Fitting a nanobody to an S4 domain-containing protein

The surface this nanobody covers combines a largely nonpolar helix face, neighbouring strands, and a loop rich in polar side chains and backbone groups. It belongs to an RNA-binding S4 domain-containing protein from Eubacteriales Family XIII. Incertae Sedis. Every structure and binding outcome described here comes from computation rather than measurement.

Target sequence: MDKQQLLSGRVSDLSRQCWNGDYLTHTNFLSASELADFFQMAGHQHSPGLSTFNGTPYVVYGGRSNFDRGIVFFLPSYMTASQLISDEASGQGEIQLVLAEPVNSKYADPLTHRDYLGAMMNLGIERNLIGDILVDSETGRACIFCTGEGSRVIAGELVQVKHTTIKCRIIPPDQCDIAESTRKITGTVASLRLDSILTTVWNMSRGKAQALIQGEKVTVNGRLITSSSFEPGENDRISVRGFGKFVFLGVEGSTRKGRLKVIISLFI

Starting nanobody (VHH, 116 residues): QLQLVESGGGLVQAGGSLRLSCTASGSFFVMGWFRQGPGKEREFVAYIIIFIGLTYYADSVKGRFTISRDNAKNTLYLQMNSLKSEDTAVYYCAASVAFALYMDVWGKGTRVTVSS

Structure prediction before any mutation:
């Protein structure tokens, strides 16, 4: 059974349970690609002001204003979308925030998103219990959006990332104090191939970039792309597992030899 | 705190075009355009789910209007082509931190008048 069939079955069951029982049901955290698949299944052309799946109202929320990973909530008759969002943002619902920080920042490793995620995976924590992870590269502090179950496990078990001792506490999602940072990258490429763009962003070999793309590690706007020759469009969001994400801002011009000057906003 | 500021409204002849802009002061999961014509209820025009670029349009504007976004400028656009007199309305930019039945943040609106 493939991932799309499992998602379809899960959201169908949850929406029916909510409709029949008139109580809140929800998924765990869905990836960007799973959310894109969900929106495709839900269809939006009939009721953009009435978000329903098989007749059941839903809300998609990830605990922050600019989430990549989110939960689909199916709403019972007595609950408004506004009430749900307010409850979730204030820590009164399913989404919780774990603030993880080095005990002694002076001696901390330079910690990244990959380091935190890897540590949690090594503890056996299911990925679907974890939402967005925001890391302050200067301090090594992280805000980890997660389910209630995820928060209890992370707060109880995550004591080390790389060689750095970590302390954790659970706080409301709306008290997250780490914002995403970006850095502008410019470069030149012979053509707008996805593999060429990746080599520009992270200074990797063309072969490495092709391996990541063909190895199903690269998404564009939440959709898996396996063609190394895919041409990103202006403002496409590109995510590479193990490396990070960026926005392709477009082409600013060309060189005298006809190479294209590209501009990228890298999330750091 | 969170603000949306529209611009680009004006008077245009039927069959003409206008481009509306909406600059956001914060980050959102979904942004969109709504409009309210004289004596009518506010109605949906288009929205875009920001991180995946998926767009949706009201049937009355499909094929004529295009919603788009410049992530670097945090600006939402509505390109309106082949304008008709029934497109006359105050156009509102709206946004939400979640995908839901409503938008939490609204602009003040920009007036579009299509003369026949």
């Amino acid at each position: 059974m493939d991932k799309q069939q499992l998602l379809s079955g899960r959201v169908s069951d949850l929406s029916r349970q909510c409709w029949n029982g008139d109580y809140l049901t929800h998924t765990n955290f869905l990836s960007a690609s799973e959310l894109a698949d969900f929106f495709q299944m839900a269809g939006h052309q009939h009721s953009p002001g009435l978000s329903t799946f098989n007749g059941t109202p839903y809300v998609v929320y990830g605990g922050r204003s600019n989430f990549d990973r989110g939960i689909v909530f199916f709403l019972p008759s007595y609950m408004t979308a506004s009430q749900l969002i307010s409850d979730e943002a204030s820590g009164q619902g399913e989404i919780q925030l774990v603030l993880a920080e080095p005990v002694n920042s002076k001696y901390a490793d330079p910690l990244t998103h990959r380091d935190y995620l890897g540590a949690m995976m090594n503890l056996g924590i299911e990925r679907n219990l974890i939402g967005d992870i925001l890391v302050d590269s200067e301090t090594g502090r992280a805000c980890i959006f997660c389910t209630g179950e995820g928060s209890r496990v992370i707060a109880g078990e995550l004591v080390q990332v790389k060689h750095t001792t970590i302390k954790c506490r659970i706080i409301p999602p709306d008290q997250c104090d780490i914002a995403e940072s970006t850095r502008k990258i410019t470069g030149t490429v012979a053509s707008l191939r996805l593999d060429s763009i990746l080599t520009t962003v992270w200074n990797m070999s063309r072969g490495k970039a092709q391996a990541l793309i063909q190895g199903e590690k690269v998404t564009v706007n939440g959709r898996l792309i396996t063609s190394s020759s895919f041409e990103p469009g202006e403002n496409d969001r590109i995510s590479v597992r193990g490396f990070g994400k960026f926005v392709f801002l477009g082409v600013e011009g060309s060189t005298r030899k006809g190479r294209l000057k590209v501009i990228i906003s890298l999330f750091i | 705190q969170l603000q949306l500021v529209e611009s680009g409204g004006g008077l245009v002849q039927a069959g003409g075009s206008l481009r509306l802009s909406c600059t956001a002061s914060g980050s959102f999961f979904v942004m969109g355009w709504f409009r309210q014509g004289p004596g009518k209820e506010r109605e949906f025009v288009a929205y875009i789910i920001i991180f995946i670029g998926l767009t949706y349009y009201a049937d009355s504007v499909k094929g004529r209007f295009t919603i788009s976004r410049d992530n670097a400028k945090n600006t939402l656009y509505l390109q309106m082509n082949s304008l008709k007199s029934e497109d006359t309305a105050v156009y509102y930019c709206a946004a939400s931190v979640a995908f839901a039945l409503y938008m939490d943040v609204w602009g003040k609106g920009t007036r579009v008048t299509v003369s026949s």

Numbering runs sequentially along each chain and follows no antibody scheme. In the starting model, the binder's Phe29, Ile49, Ile52, Leu54 and Phe99 gather around Phe39 on the target's helix. Binder Phe29 and Phe99 also form main-chain hydrogen bonds with target Ser65 and Val60, respectively. Each mutant is made from, and compared with, the best design so far, called the working design.

For the F29H+A100Y mutant, the predicted strength of binding shrinks sharply. Binder Phe29 originally lies against target Phe39 and Phe67, while the backbone of binder Ala100 hydrogen-bonds to target Ser51. The mutant cannot be placed reliably on the target, so its contacts are unknown. Histidine may be too polar for those aromatic neighbours, or tyrosine too bulky for the space of an alanine. Neither replacement is kept.

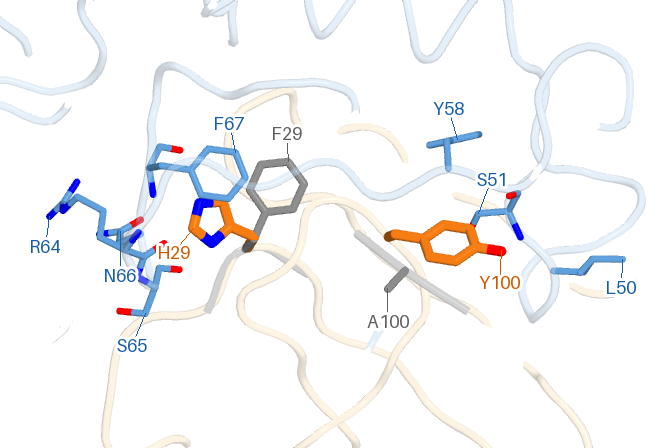
F29H+A100Y laid onto the earlier design's pose, with old side chains gray, new ones orange, and target residues, including Ser51, Ser65 and Phe67, blue. In every panel, a dashed line is a polar contact in that particular model; the discussion ignores those that don't recur across predictions.

Y56V+F99N on the binder sends predicted binding far below that of the working design. Before the change, binder Tyr56 rests on target His44, and binder Phe99 nestles among target Phe39, Ser51, Tyr58 and Val60. Again the model yields no trustworthy arrangement of the complex. A small, polar asparagine would probably fill the mostly hydrophobic site of Phe99 poorly, although the loss of the tyrosine may contribute. The pair is dropped.

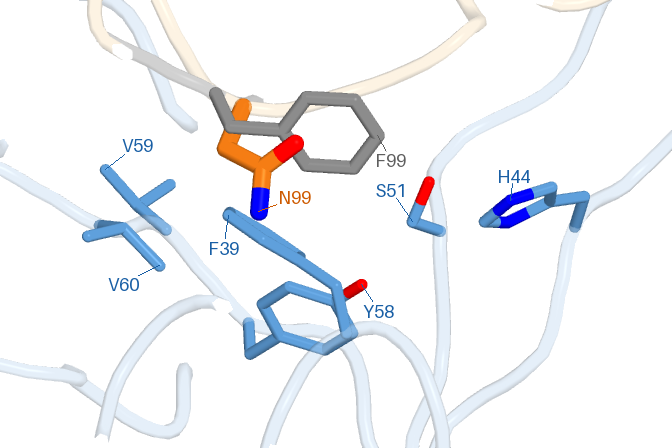
F99N beside target Phe39, Ser51, Tyr58 and Val60.

Computed binding strength for the Y102Q mutant seems level with that of the working design. Binder Tyr102 touches target Ser82 and hydrogen-bonds to it, whereas glutamine finds no lasting partner. That bond apparently adds little, as is common where water can take a partner's place. Tyrosine stays.

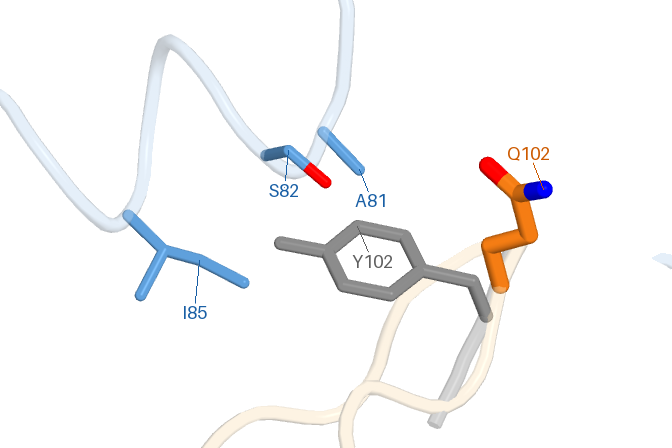
Y102Q near target Ala81, Ser82 and Ile85.

If F51N is introduced, the predicted verdict for binding is a large improvement. Binder Phe51 leans on target Ala32, Leu35 and Arg237. Asparagine instead hydrogen-bonds to target Asn66, Asp68 and Arg237 and to the backbone of Phe67, while lying against Phe67 and Arg237. Its amide can both donate and accept hydrogen bonds, so it probably satisfies polar groups that a phenyl ring cannot. Nearby, binder Ile52 trades target Asn221 for Ala32. This mutant becomes the working design.

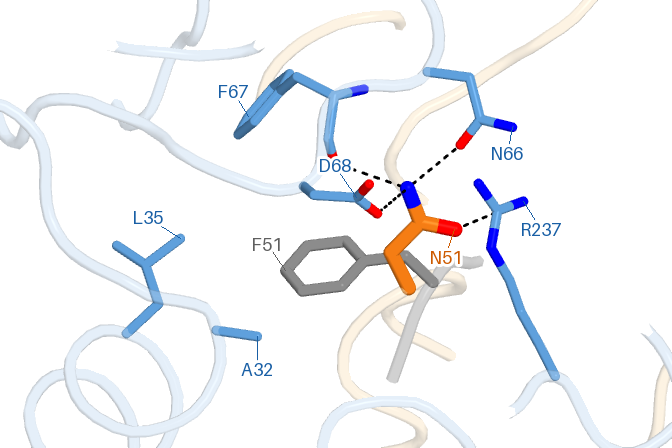
F51N among target Ala32, Leu35, Asn66, Phe67, Asp68 and Arg237.

After I52F+G53N, the modelled affinity for the target is higher. Binder Phe52 covers the same helix residues as the isoleucine it replaces, target Ala32, Leu35, Ala36 and Phe39, but offers a broader nonpolar surface. Binder Gly53 only grazes target Asn221, whereas Asn53 meets target Asn235 and hydrogen-bonds to Asp236 and the backbone of Glu234. Fuller burial of the helix, the new polar contacts, or both could account for the gain. Both replacements are carried forward.

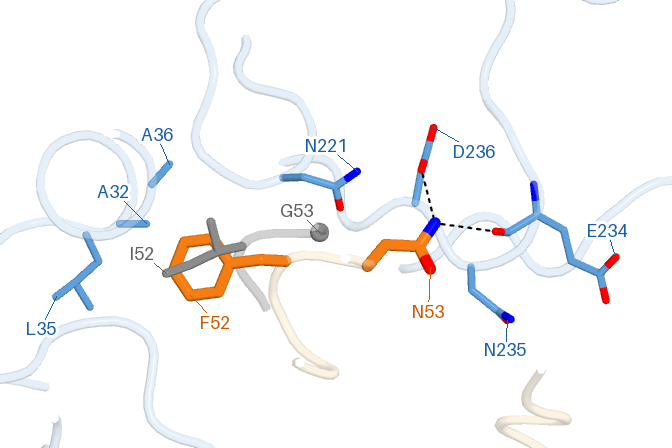
I52F+G53N with target Ala32, Leu35, Ala36, Glu234, Asn235 and Asp236.

For the F52Q mutant, the expected strength of binding shrinks. Glutamine still reaches target Ala36 and Phe39 but gives up Ala32 and Leu35, and binder Ser27 loses its backbone hydrogen bond to target Ser65. The nonpolar side chains of this helix face offer an amide no hydrogen-bond partner, which suggests why isoleucine and phenylalanine cover it more fully. Phe52 is retained.

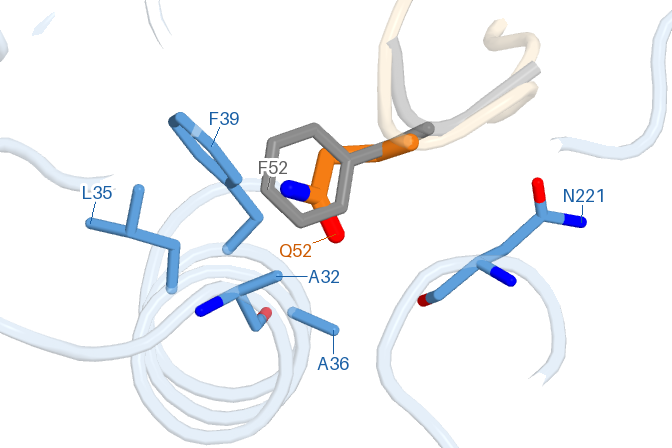
F52Q against target Ala32, Leu35, Ala36 and Phe39.

A100S on the binder leaves predicted binding flat against the working design. By now, binder Ala100 only brushes target Val59 and Ala81. Serine does the same, with a faint approach to target Ile85. The added hydroxyl seems small enough to fit but gains no hydrogen bond to the target, and alanine stays.

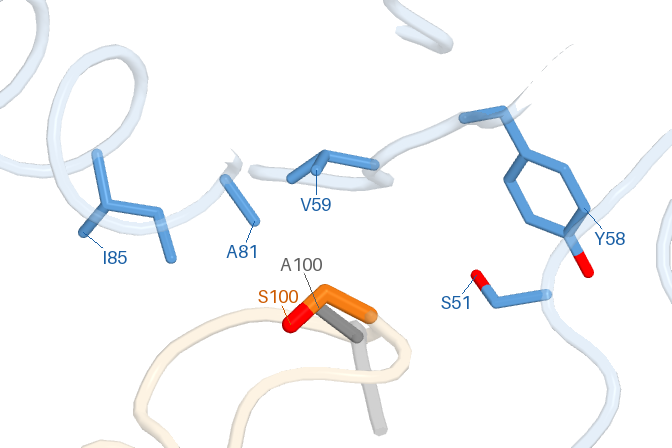
A100S near target Val59, Ala81 and Ile85.

Predicted binding strength for the N51H+V97S mutant is far lower than for the working design. Binder His51 hydrogen-bonds to target Asp68 and Arg237, but lacks the bonds that Asn51 makes at this stage to the backbone of target Asn66 and Phe67. Binder Val97 touches target Tyr61 and Ser65, while Ser97 touches only Ser65. The larger, rigid imidazole may be unable to address the loop backbone, though its effect cannot be separated from that of the serine. Both are discarded.

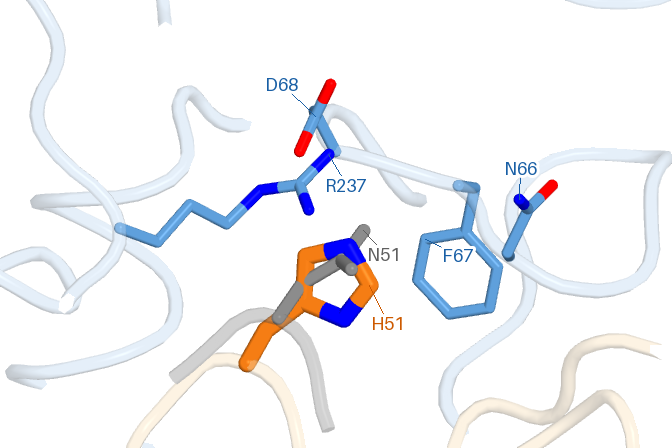
N51H with target Asn66, Phe67, Asp68 and Arg237.

If F28A is introduced, the prediction for binding is essentially no change. Binder residue 28 hardly meets target Ser65, whether it is phenylalanine or alanine, so the ring appears to contribute little. Elsewhere, binder Leu101 gains a main-chain hydrogen bond with target Gly49, and binder Ser27 loses its bond to Ser65. The working design keeps Phe28.

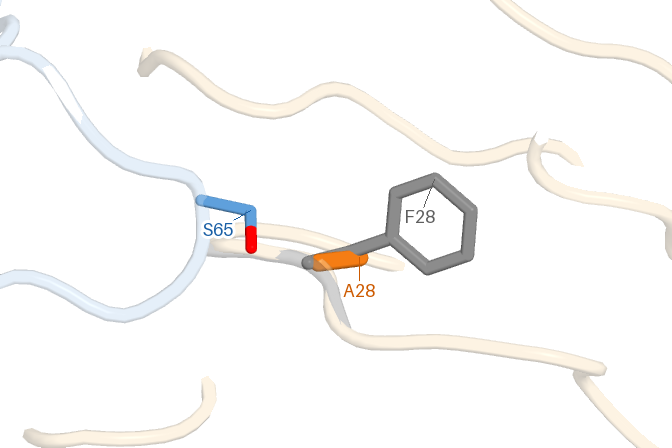
F28A beside target Ser65.

After N51F+L101I, the computed affinity for the target is much lower. Phenylalanine at binder position 51 presses against target Ala32, Asp68 and Arg237 with none of the asparagine's hydrogen bonds. Binder Ile101 keeps the leucine's contact with target Gly49, adds a main-chain bond to it and also reaches Leu50. Because the opposite replacement at position 51 gives a large predicted gain on its own, losing the asparagine is the likely cause. The pair is rejected.

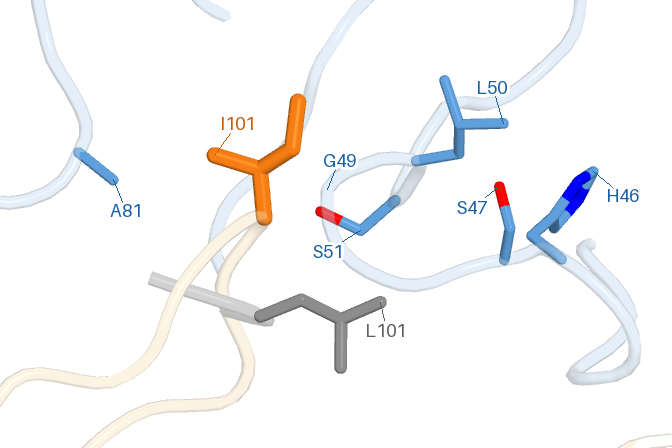
L101I near target Gly49, Leu50 and Ala81.

For the V97F+L101D mutant, the predicted strength of binding grows. The local contacts do not explain why. Binder Phe97 keeps the valine's contact with target Ser65 but loses Tyr61, and binder Asp101 merely skims target Gly49, Leu50 and Ala81, where leucine sits against Gly49. Farther away, binder Asn51 regains a hydrogen bond to target Asp68, and the backbones of binder Phe28 and Asn71 bond to target Asn66 and Asn235, respectively. Binder Asn53, however, lets go of target Glu234, Asn235 and Asp236. The nanobody may be settling a little differently as a whole. Both replacements enter the working design, with neither given sole credit.

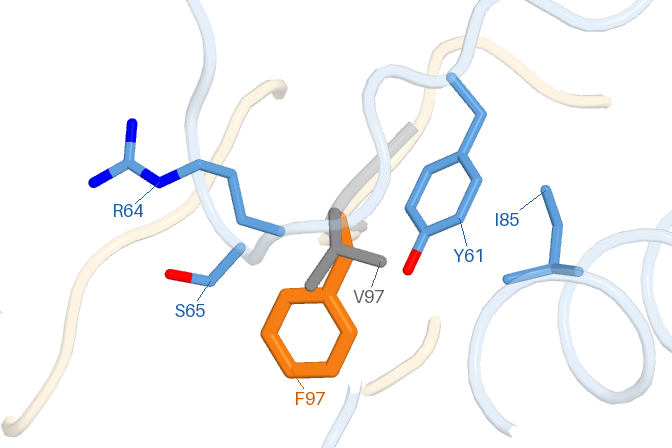
V97F with target Tyr61, Arg64, Ser65 and Ile85.

N51T+L54I on the binder brings modelled binding down from that of the working design. Binder Thr51 preserves the hydrogen bonds to target Asn66 and the Phe67 backbone, but not those to Asp68 and Arg237. Binder Ile54 scarcely reaches target Phe39, on which Leu54 rests. Both new side chains branch close to the backbone, which may limit their reach, and either could be responsible. Neither is adopted.

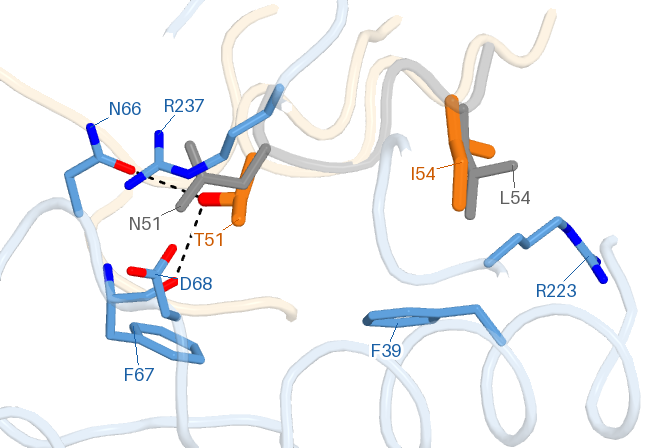
N51T+L54I with target Phe39, Asn66, Phe67, Asp68 and Arg237.

Expected binding strength for the N51Q mutant is lower than for the working design. Glutamine carries the same amide as asparagine on a chain one methylene longer. It lies against target Asp68 and bonds to that residue's backbone, abandoning the asparagine's network with target Asn66, Phe67 and Arg237. Binder Leu54 also slips off target Phe39. This single replacement suggests that the site depends on where the amide is held as well as on its chemistry. Asn51 remains.

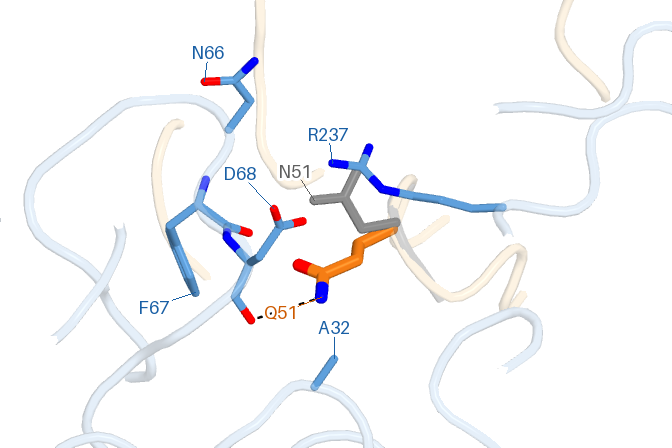
N51Q among target Asn66, Phe67, Asp68 and Arg237.

If F28E+I49Y is introduced, the predicted result is a severe impairment of binding. Binder Glu28 loses the backbone hydrogen bond that Phe28 makes to target Asn66 and has only glancing contact with Ser65 and Asn66. Binder Tyr49 touches target Phe39, as Ile49 does. More distant contacts also lapse, including binder Ala100 with target Val59 and binder Tyr102 with target Ile85. The tyrosine may crowd the cluster around Phe39, or the new charge may be unwelcome, but the contacts do not settle the matter. The pair is set aside.

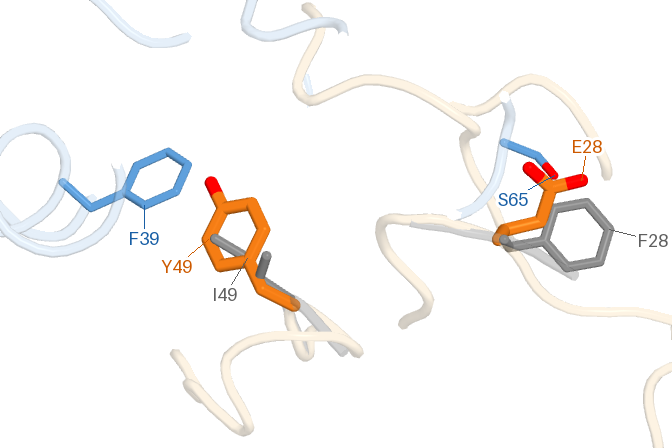
F28E+I49Y with target Phe39 and Ser65.

After F97Y, the predicted affinity for the target is about the same. Either ring at binder position 97 lies against target Ser65, and the hydroxyl adds no new contact, perhaps because it faces solvent. Phe97 stays.

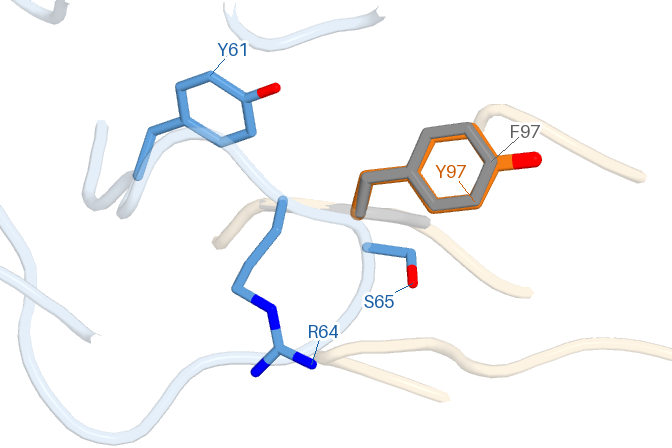
F97Y near target Tyr61, Arg64 and Ser65.

For the F28A+Y102F mutant, the computed strength of binding holds roughly steady. Binder Ala28 maintains the hydrogen bond to target Asn66, which comes from its backbone and needs no ring. Binder Phe102 covers target Ala81, Ser82 and Ile85 just as tyrosine does. This agrees with the earlier single replacements at both positions, and the working design is unchanged.

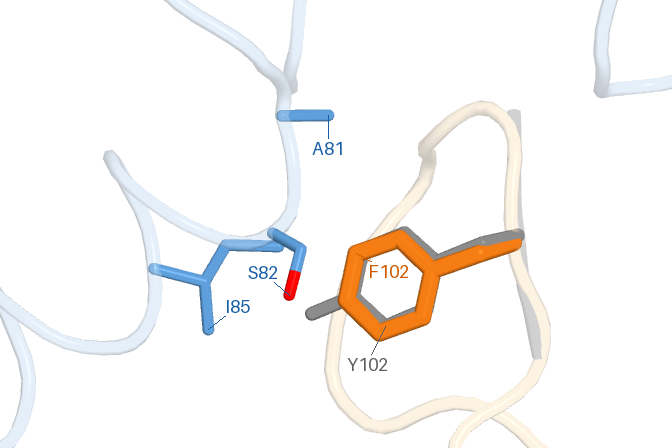
Y102F against target Ala81, Ser82 and Ile85.

The best design overall is therefore F51N+I52F+G53N+V97F+L101D. It is predicted to bind far better than the starting nanobody, and its interface is modelled with confidence.

Final sequence: QLQLVESGGGLVQAGGSLRLSCTASGSFFVMGWFRQGPGKEREFVAYIIINFNLTYYADSVKGRFTISRDNAKNTLYLQMNSLKSEDTAVYYCAASFAFADYMDVWGKGTRVTVSS

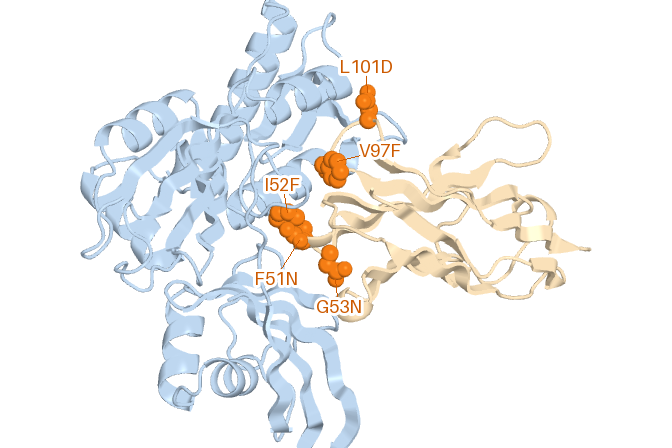
The whole final complex, with the target pale blue, the binder pale orange, and side chains that differ from the start as orange spheres.

The predictions favor a binder that matches adjoining polar and nonpolar patches residue by residue. At binder position 51 they favor asparagine, the only residue tried that hydrogen-bonds to both the target's Phe67 backbone and its Arg237. At position 52 they favor a large hydrophobic side chain, such as phenylalanine, over target Ala32, Leu35, Ala36 and Phe39. Binder Phe29, Ile49, Leu54 and Phe99 complete the cluster around target Phe39 and appear worth preserving, although each is changed only alongside another replacement.

An aromatic ring at binder position 97 together with Asp101 is also favored, for reasons that remain unclear. The binder's periphery is more forgiving, with alanine at 28, serine at 100, and glutamine or phenylalanine at 102 making little predicted difference. What the predictions discourage most clearly is a longer or aromatic side chain at 51 and a polar one such as glutamine at 52. Less certainly, they discourage added polarity or bulk in the rest of the cluster around target Phe39.